# Side-chain swaps in a minibinder against arsenate-mycothiol transferase ArsC1

The target was ArsC1, taken as this sequence: MAKPRVLFLCNANSARSLMGEALLRHLAGDRFEAFSAGTEPDRPHEMTLEALRKQNIETSGLASKSLDDFAGQHFDTVIVLCDKAQQACRDWQGSRDEHLYWDIRDPRHIERDNAYEQALQEIRQRLSLWLQLKAHDDRR

The starting binder had 72 residues: NKKRELTLDFIDKMAFAAKAGGEYLEEIKKLLDAMDPGDEDAKRRFISAIGTILQLMRISLKKFKKEYAALQ

Modelled complex:
């Protein structure tokens, strides 16, 4: 059976959504296919990549991509990480079975030494809970 | 019958979600103990974490209602 496809979406695809993609691939890549996109894509932020590397999470192949690059595609789950991206999903020309909104503060706008590590930990905690519930469903 | 089995499975899932959510909230509590109690970011993280647990439970409930209604 094909692995469920999960899309992480934020504005720039430079921090939070890349963190989600990398985390899901790291934690459950044997069960899920992970993707990310931005509504106004930029480039992976170096502090995003550094936070992932400190956790021994693979960063090769991470790239910032537009939500429009996925037009016409279907995802089993879309996980939105900011309000601007939530609004963009309304007009997006793709489809999804499950839609989640996780309000994660943009680490680019936080003046704190560990802002990126904190964002990564927040996403990891929510993703771990989600994965536990998915694993519980699969055992039935 | 299938409705009873589906209901018992759903109750089990909610009990599991409550336990897993509780463990998540305990992790948040440890972080807050290390932060200034008046820190607005600490409040945001706590409230947002509860919101996530509720969101996942509501999604599960919506799926249960749909599956239950589809059974004869």
């Amino acid at each position: 059976m094909a692995k469920p496809r999960v899309l992480f979406l934020c504005n720039a695809n430079s921090a939070r959504s890349l963190m989600g993609e990398a985390l899901l691939r790291h934690l459950a890549g044997d069960r899920f296919e992970a993707f990310s996109a931005g509504t106004e894509p930029d480039r992976p932020h170096e502090m995003t990549l550094e936070a992932l590397r400190k956790q021994n999470i693979e960063t090769s192949g991470l790239a910032s991509k537009s939500l429009d690059d996925f037009a016409g595609q279907h995802f089993d789950t879309v996980i939105v990480l900011c309000d601007k991206a939530q609004q963009a999903c309304r007009d997006w020309q793709g489809s999804r079975d499950e839609h989640l909104y996780w309000d994660i503060r943009d680490p680019r706008h936080i003046e704190r030494d560990n802002a990126y590590e904190q964002a990564l930990q927040e996403i990891r905690q929510r993703l771990s809970l989600w994965l536990q519930l998915k694993a519980h469903d699969d055992r039935r | 019958n299938k409705k009873r089995e589906l209901t018992l499975d759903f109750i089990d899932k909610m009990a599991f979600a409550a336990k897993a959510g509780g463990e998540y909230l305990e992790e948040i509590k440890k972080l807050l103990d290390a932060m200034d109690p008046g820190d607005e970011d600490a409040k945001r993280r706590f409230i947002s974490a509860i919101g996530t647990i509720l969101q996942l439970m509501r999604i599960s409930l919506k799926k249960f209602k749909k599956e239950y209604a589809a059974l004869q």

The site on ArsC1 combined a strand running from Glu98 to Trp102, the loop after it, and a helical face from Gln118 to Asp137. Target residues Leu100, Leu129, Trp130 and Leu133 formed a hydrophobic patch among polar and charged neighbours. The binder's first helix laid Phe16 and Tyr24 against the helical face. Its second helix placed Leu56 on the patch, Gln55 and Ile59 along the strand, and Asp41, Arg44 and Arg45 among the target's Arg105, Arg112 and Glu122.

All structures and binding outcomes here were predicted, and none was checked by experiment. Each candidate was made from, and compared with, the best design up to that point, called the parent sequence. Every swap refers to a binder position.

1. With I59N, predicted binding improved. Ile59, on the second helix, had rested against the target's Leu100. Asn59 instead formed hydrogen bonds to target Glu98 and the backbone of His99. An exposed strand offers polar groups that an amide can pair with and a hydrocarbon cannot, which probably explained the gain. Binder Ala17 also came into contact with target Leu133. The swap was kept.

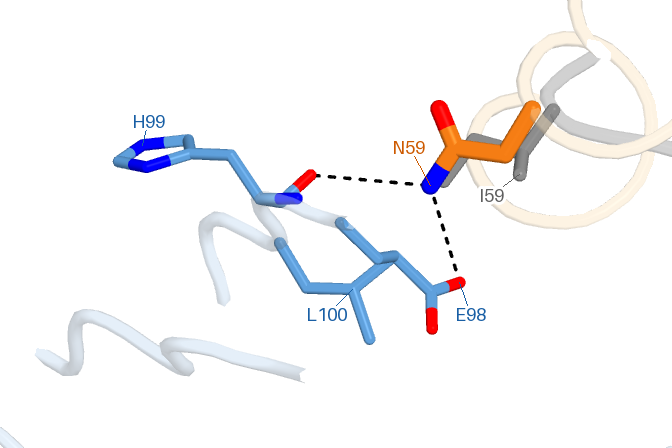
I59N beside target Glu98, His99 and Leu100, with the old side chain in gray, the new one in orange and target residues in blue. Dashes in these pictures mark polar contacts in a single prediction; the text counts only contacts that most of the models share.

2. Modelled binding under I28Q+K65L was improved. Ile28, on the first helix, had only grazed target Gln125, whereas Gln28 made a hydrogen bond to it. Position 65, on the second helix, had no lasting target contact as either lysine or leucine. Elsewhere, binder Asp39 lost a salt bridge to Arg112, and binder Gln55 left Leu100. The new amide pairing was the likelier source of the gain, although neither swap was tried alone. Both were carried forward.

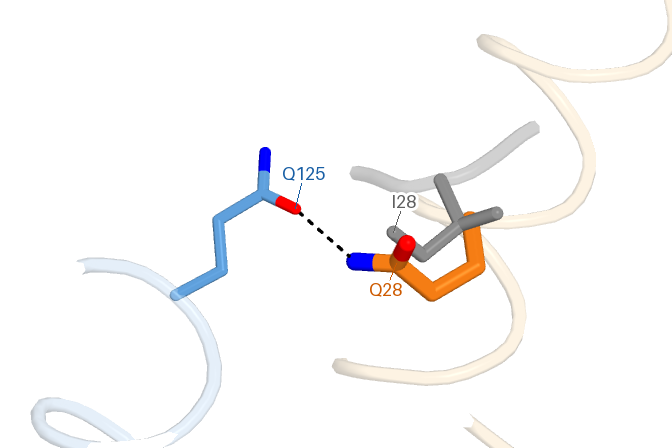
I28Q beside target Gln125.

3. The L56Y candidate was expected to bind more weakly than the parent sequence. Leu56 had nestled among target Leu100, Leu129, Trp130 and Leu133. Tyr56 kept only Leu133 from that group and made a hydrogen bond to Asp137. Binder Phe16, Ala17 and Gln55 also lost some packing. The longer, polar-tipped ring apparently fitted the patch too poorly for a hydrogen bond to compensate, and Leu56 stayed.

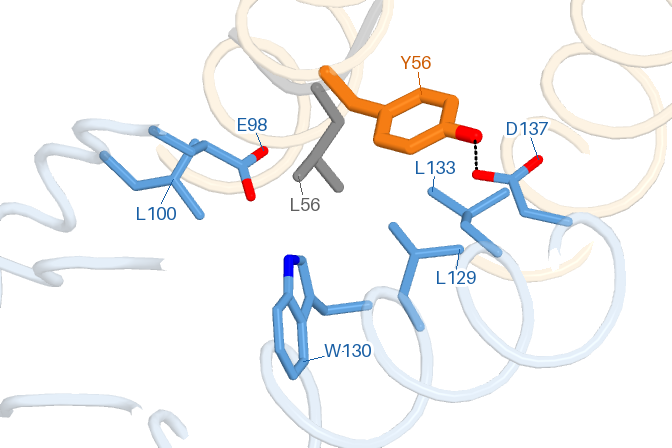
L56Y among target Leu100, Leu129, Trp130, Leu133 and Asp137.

4. In the modelled complex, D41E bound about as favorably as the parent sequence. Either acid, at this position on the second helix, lay against target Arg105 and formed a salt bridge with it. The longer glutamate also came near the like-charged target Glu122, while binder Asp39 regained its bridge to Arg112. With the main charge pair intact, the smaller changes may have cancelled. The swap was not kept.

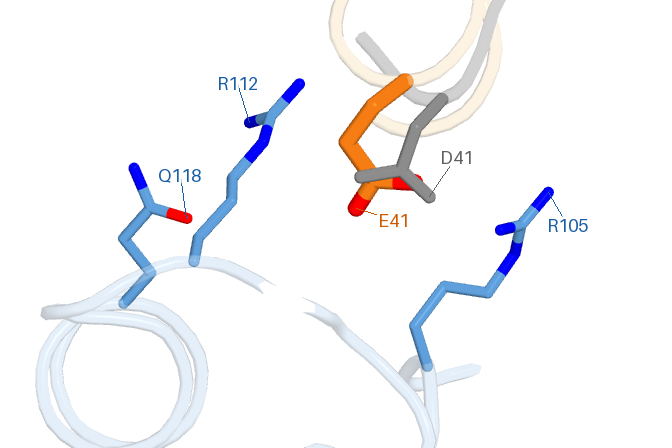
D41E near target Arg105, Arg112 and Gln118.

5. E26Q seemed not to matter for predicted binding. Position 26, on the first helix, made no sustained contact with the target before or after, so removing its charge had little to act on at the interface. Binder Gln55 returned to target Leu100 and binder Ile53 eased away from Leu129, without an evident net effect. The parent sequence was unchanged.

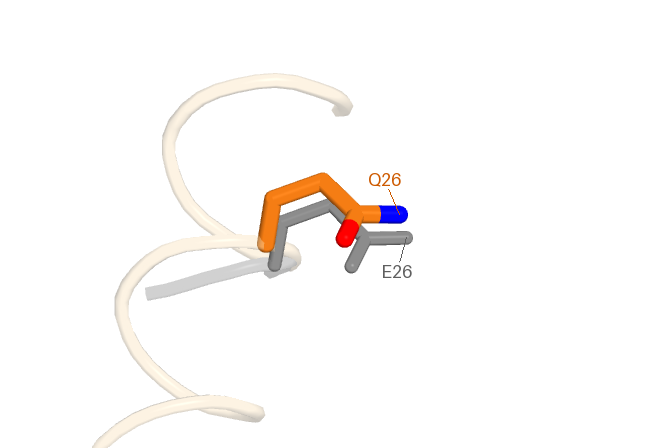
E26Q, with no target residue near enough to be drawn.

6. With K13E+Q55K, predicted binding weakened sharply. Lys13, on the first helix, had lain against target Asp137, and Gln55 had packed against target Tyr101 while hydrogen bonding to its backbone. The candidate could not be placed reliably on the target, so there were no new contacts to interpret. An acid beside Asp137 could have been repelled, and lysine could not reproduce an amide's hydrogen bonding, but the share of each swap was unknown. Both were dropped.

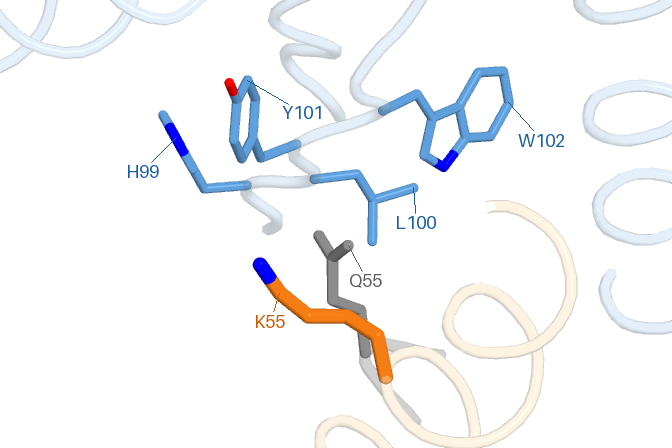
Q55K beside target His99, Leu100, Tyr101 and Trp102.

7. Computed binding under F16W+L31Y was severely impaired. Phe16 had spanned target Gln132, Leu133 and His136, and the bulkier Trp16 lost Gln132. Further along the first helix, Leu31 had brushed target Gln125, while Tyr31 found no stable partner. Binder Ala17 and Ile53 lost their packing against Leu133 and Leu129, although binder Lys13 gained a salt bridge to Asp137. The indole may have disturbed the seating of the helices, but L31Y could also have contributed. Neither swap was kept.

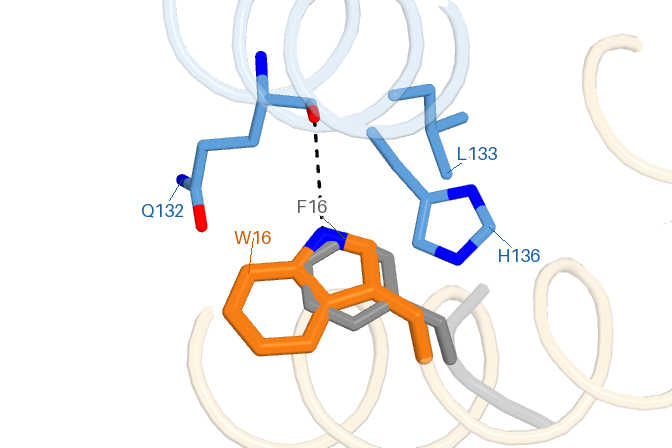
F16W against target Gln132, Leu133 and His136.

8. The S60K candidate was expected to bind more tightly than the parent sequence. Ser60, on the second helix, had made no regular contact with the target. Lys60 lay across target Leu133 and formed a salt bridge with Asp137. Lysine seemed well suited to this border of the patch, with a hydrocarbon stem for the leucine and a charged tip for the acid. Binder Arg45 also gained contact with Gln118, while binder Leu56 lost Trp130. This candidate became the parent sequence.

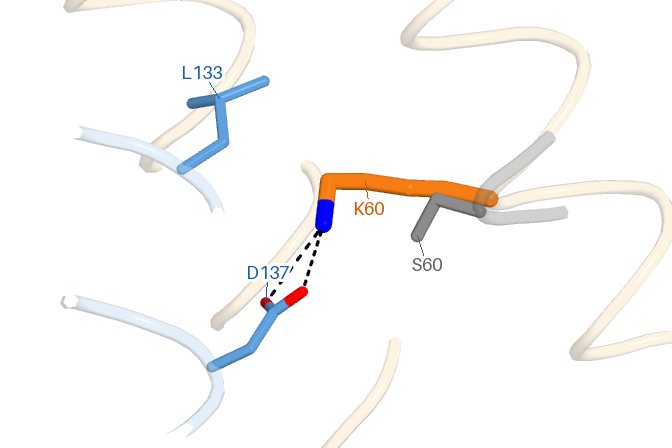
S60K beside target Leu133 and Asp137.

9. In the computed complex, D12L+F16N bound less favorably than the parent sequence. Asp12, on the first helix, had hydrogen bonded to target His136, which Leu12 hardly reached. Asn16 retained His136 but gave up Gln132 and Leu133, and binder Arg44 lost its salt bridge to Glu122. Each swap removed a plausible source of binding, one polar and one hydrophobic, so the loss could not be assigned to either alone. Both were discarded.

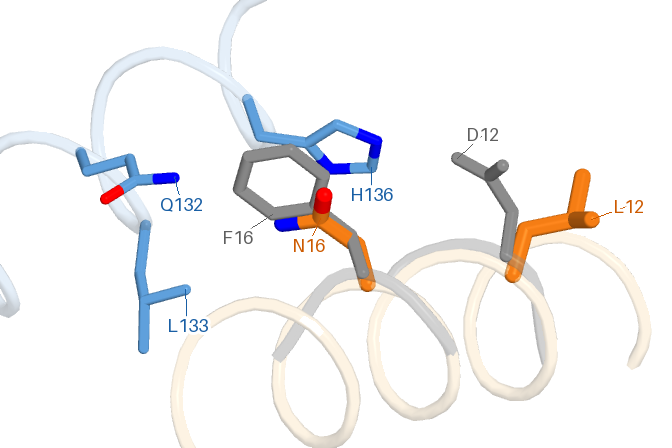
D12L+F16N near target Gln132, Leu133 and His136.

10. L56A appeared to hurt predicted binding. Where Leu56 had pressed against target Leu100, Leu129 and Leu133, alanine only skimmed Leu100 and Leu133. A methyl group presumably left the hydrophobic patch underfilled. Together with L56Y, this suggested that a side chain here could be too small as well as too large. Leu56 was retained.

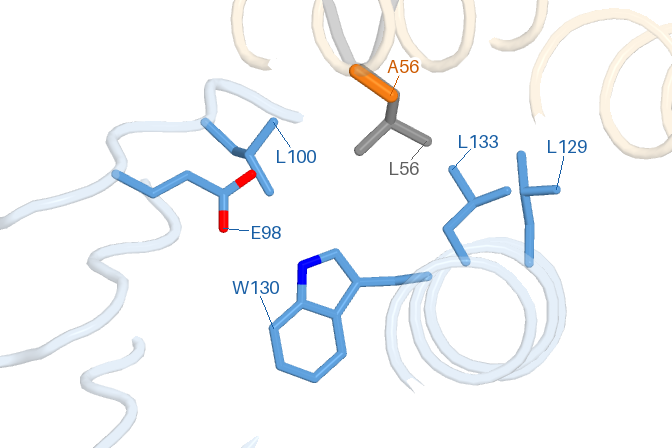
L56A among target Leu100, Leu129, Trp130 and Leu133.

11. With K13T+L56A, modelled binding fell steeply. Thr13 made only glancing contact with target His136 and Asp137, in place of lysine's packing against Asp137. Ala56 scarcely met target Leu133, and binder Ala17 lost that residue too. The drop was larger than with L56A alone, which suggested that the reach of Lys13 mattered, at least once the patch was underfilled. The pair was rejected.

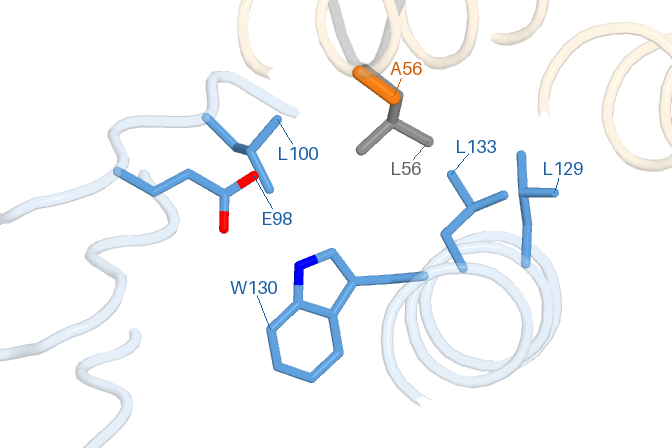
L56A, from K13T+L56A, facing target Leu100, Leu129, Trp130 and Leu133.

12. Predicted binding under K13Y+Y24L was impaired. Tyr13 kept contact with target Asp137 and added Leu133. Leu24, however, held only Gln125, where the tyrosine ring had covered target Gln125, Arg126 and Leu129. On the second helix, Asn59 lost its hydrogen bonds to the target strand and Arg44 came away from Arg105. Losing the broad ring at position 24 was a reasonable explanation, though Tyr13 might also have shifted the binder. Neither swap went forward.

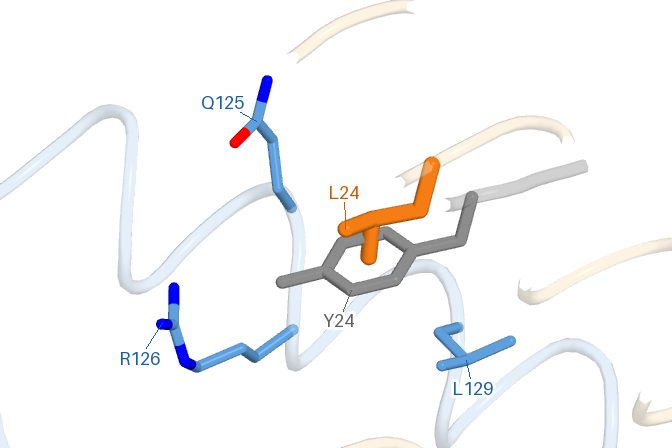
Y24L beside target Gln125, Arg126 and Leu129.

13. The F16L candidate was expected to bind far more weakly than the parent sequence. Leu16 reached target His136 but no longer Gln132 or Leu133. Binder Asp12 also lost its hydrogen bond to His136, and the distant binder Arg44 lost its links to Glu122 and the Asp103 backbone. This single swap indicated that hydrophobicity alone was insufficient here, and that a flat ring probably helped seat the whole binder. Phe16 stayed.

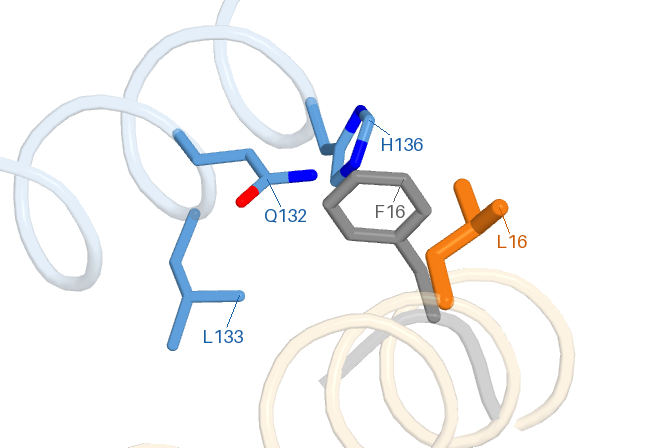
F16L against target Gln132, Leu133 and His136.

14. In the modelled complex, A20Y bound less favorably than the parent sequence. Ala20, on the first helix, had sat just within reach of target Leu129, Gln132 and Leu133. Tyr20 packed against Leu129 and Gln132, while binder Arg45 lost Gln118. These contacts did not readily explain the decline, though a large ring may have crowded the space between the helices. Alanine was retained.

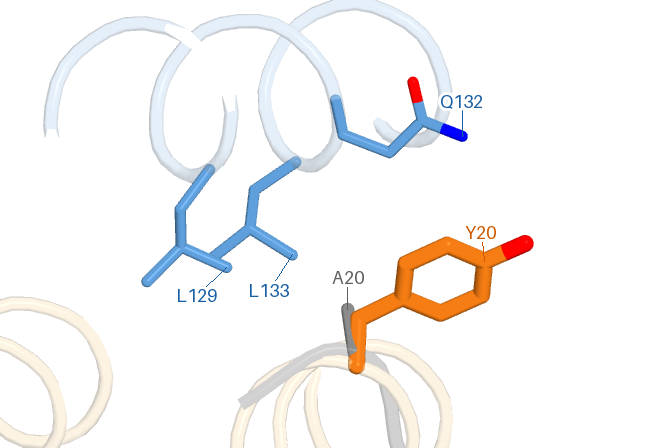
A20Y near target Leu129, Gln132 and Leu133.

15. F16Y seemed to make little difference to computed binding. Tyr16 preserved the packing against target Gln132, Leu133 and His136 and added a hydrogen bond to Gln132, while binder Asp9 gained a salt bridge to Arg140. The shared six-membered ring apparently did the useful work, and the new polar contacts may merely have replaced interactions with water. The parent sequence kept Phe16.

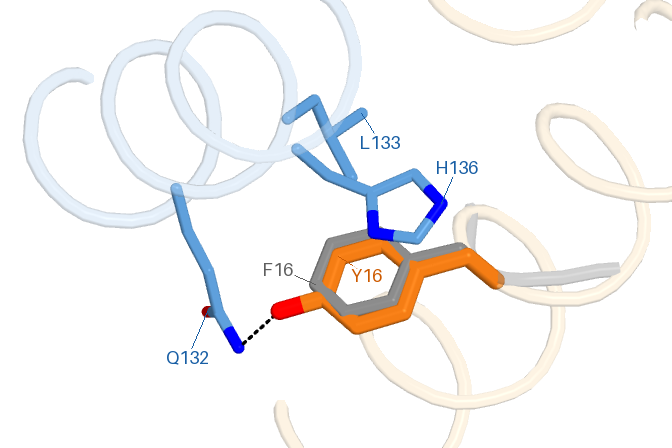
F16Y against target Gln132, Leu133 and His136.

16. With L56I, predicted binding weakened. Ile56 kept target Leu129 and Leu133 and picked up Trp130, but lost Leu100. Isoleucine matches leucine in size and branches closer to the backbone, so shape was the likely issue. Tyrosine and alanine had also lost firm contact with Leu100, suggesting that Leu56 served to bridge the target's strand and helix. The swap was dropped.

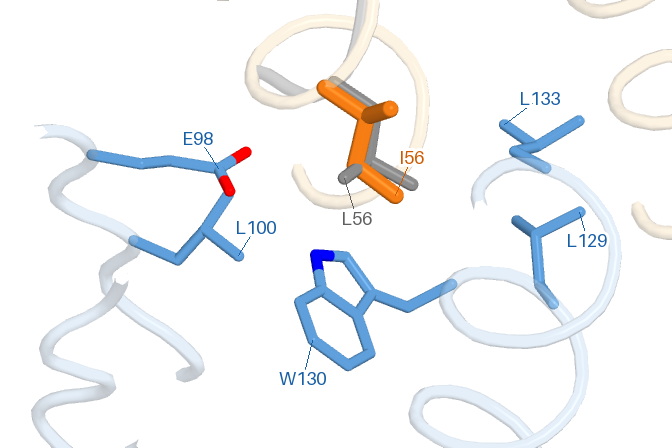
L56I among target Leu100, Leu129, Trp130 and Leu133.

17. Modelled binding under D41E, now in a parent sequence carrying Lys60, was preserved. Asp41 had formed salt bridges with target Arg105 and Arg112, and Glu41 kept only the former. Binder Arg44 lost its bridge to Glu122, and binder Arg45 left Gln118. These losses carried no clear cost, perhaps because exposed charge pairs rearrange easily. Asp41 again stayed.

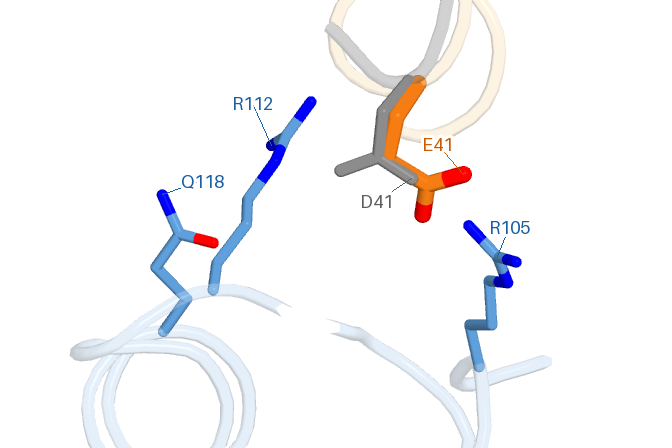
D41E beside target Arg105, Arg112 and Gln118.

18. The Y24F+I53V candidate was expected to bind more tightly than the parent sequence. Phe24 covered target Gln125, Arg126 and Leu129 just as tyrosine had. Val53, on the second helix, only brushed target Leu129, like the isoleucine before it. The contacts therefore did not explain the gain. Trimming a hydroxyl or a carbon may have eased the fit, but neither swap was tried separately. Both were kept.

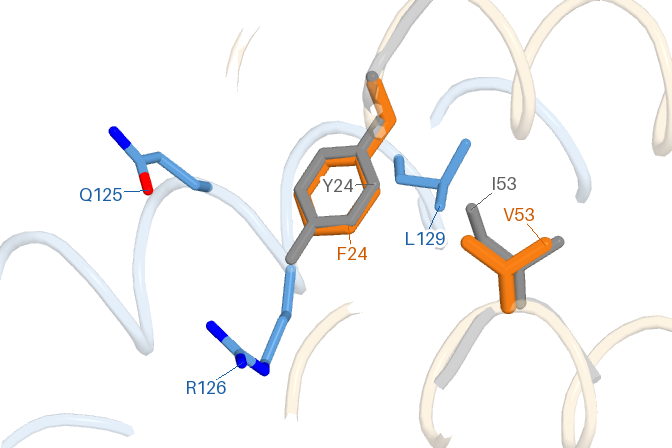
Y24F+I53V near target Gln125, Arg126 and Leu129.

The best design carried Y24F+I28Q+I53V+I59N+S60K+K65L. Its interface was modelled with confidence, and it was predicted to bind far better than the starting binder.

Its sequence was: NKKRELTLDFIDKMAFAAKAGGEFLEEQKKLLDAMDPGDEDAKRRFISAIGTVLQLMRNKLKKFLKEYAALQ

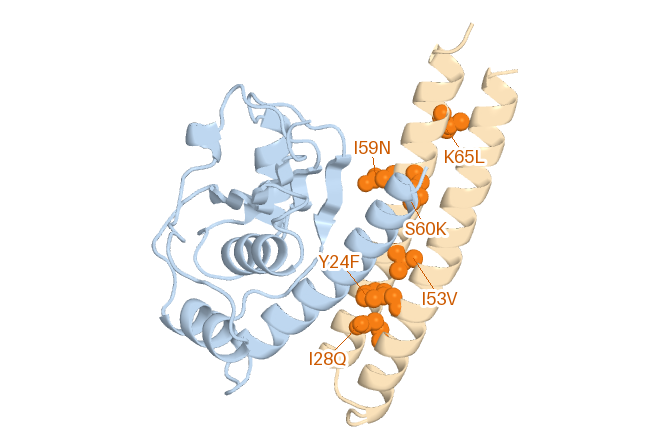
The whole final complex, with the target in pale blue, the binder in pale orange and the side chains that differ from the start as orange spheres.

Overall, the predictions favored a closely fitted hydrophobic center. Binder position 56 did best with leucine, spanning target Leu100, Leu129 and Leu133. Position 16 called for phenylalanine or tyrosine across target Gln132, Leu133 and His136, and position 20 did better with alanine than with a bulky ring. An aromatic ring at position 24, over target Gln125, Arg126 and Leu129, also looked preferable, although that evidence came from paired swaps.

Around this center, the predictions favored polar side chains with a specific target partner: Asn59 for Glu98 and the His99 backbone, Lys60 for Asp137 and, less certainly, Gln28 for Gln125. Either acid served at position 41 opposite target Arg105. Binder Arg44, Arg45, Ser48 and Thr52 contacted the target but were never varied. The predictions argued against reshaping Leu56 or removing the ring at position 16 and, on the weaker evidence of paired swaps, against enlarging that ring or replacing the binder's Asp12, Lys13 or Gln55.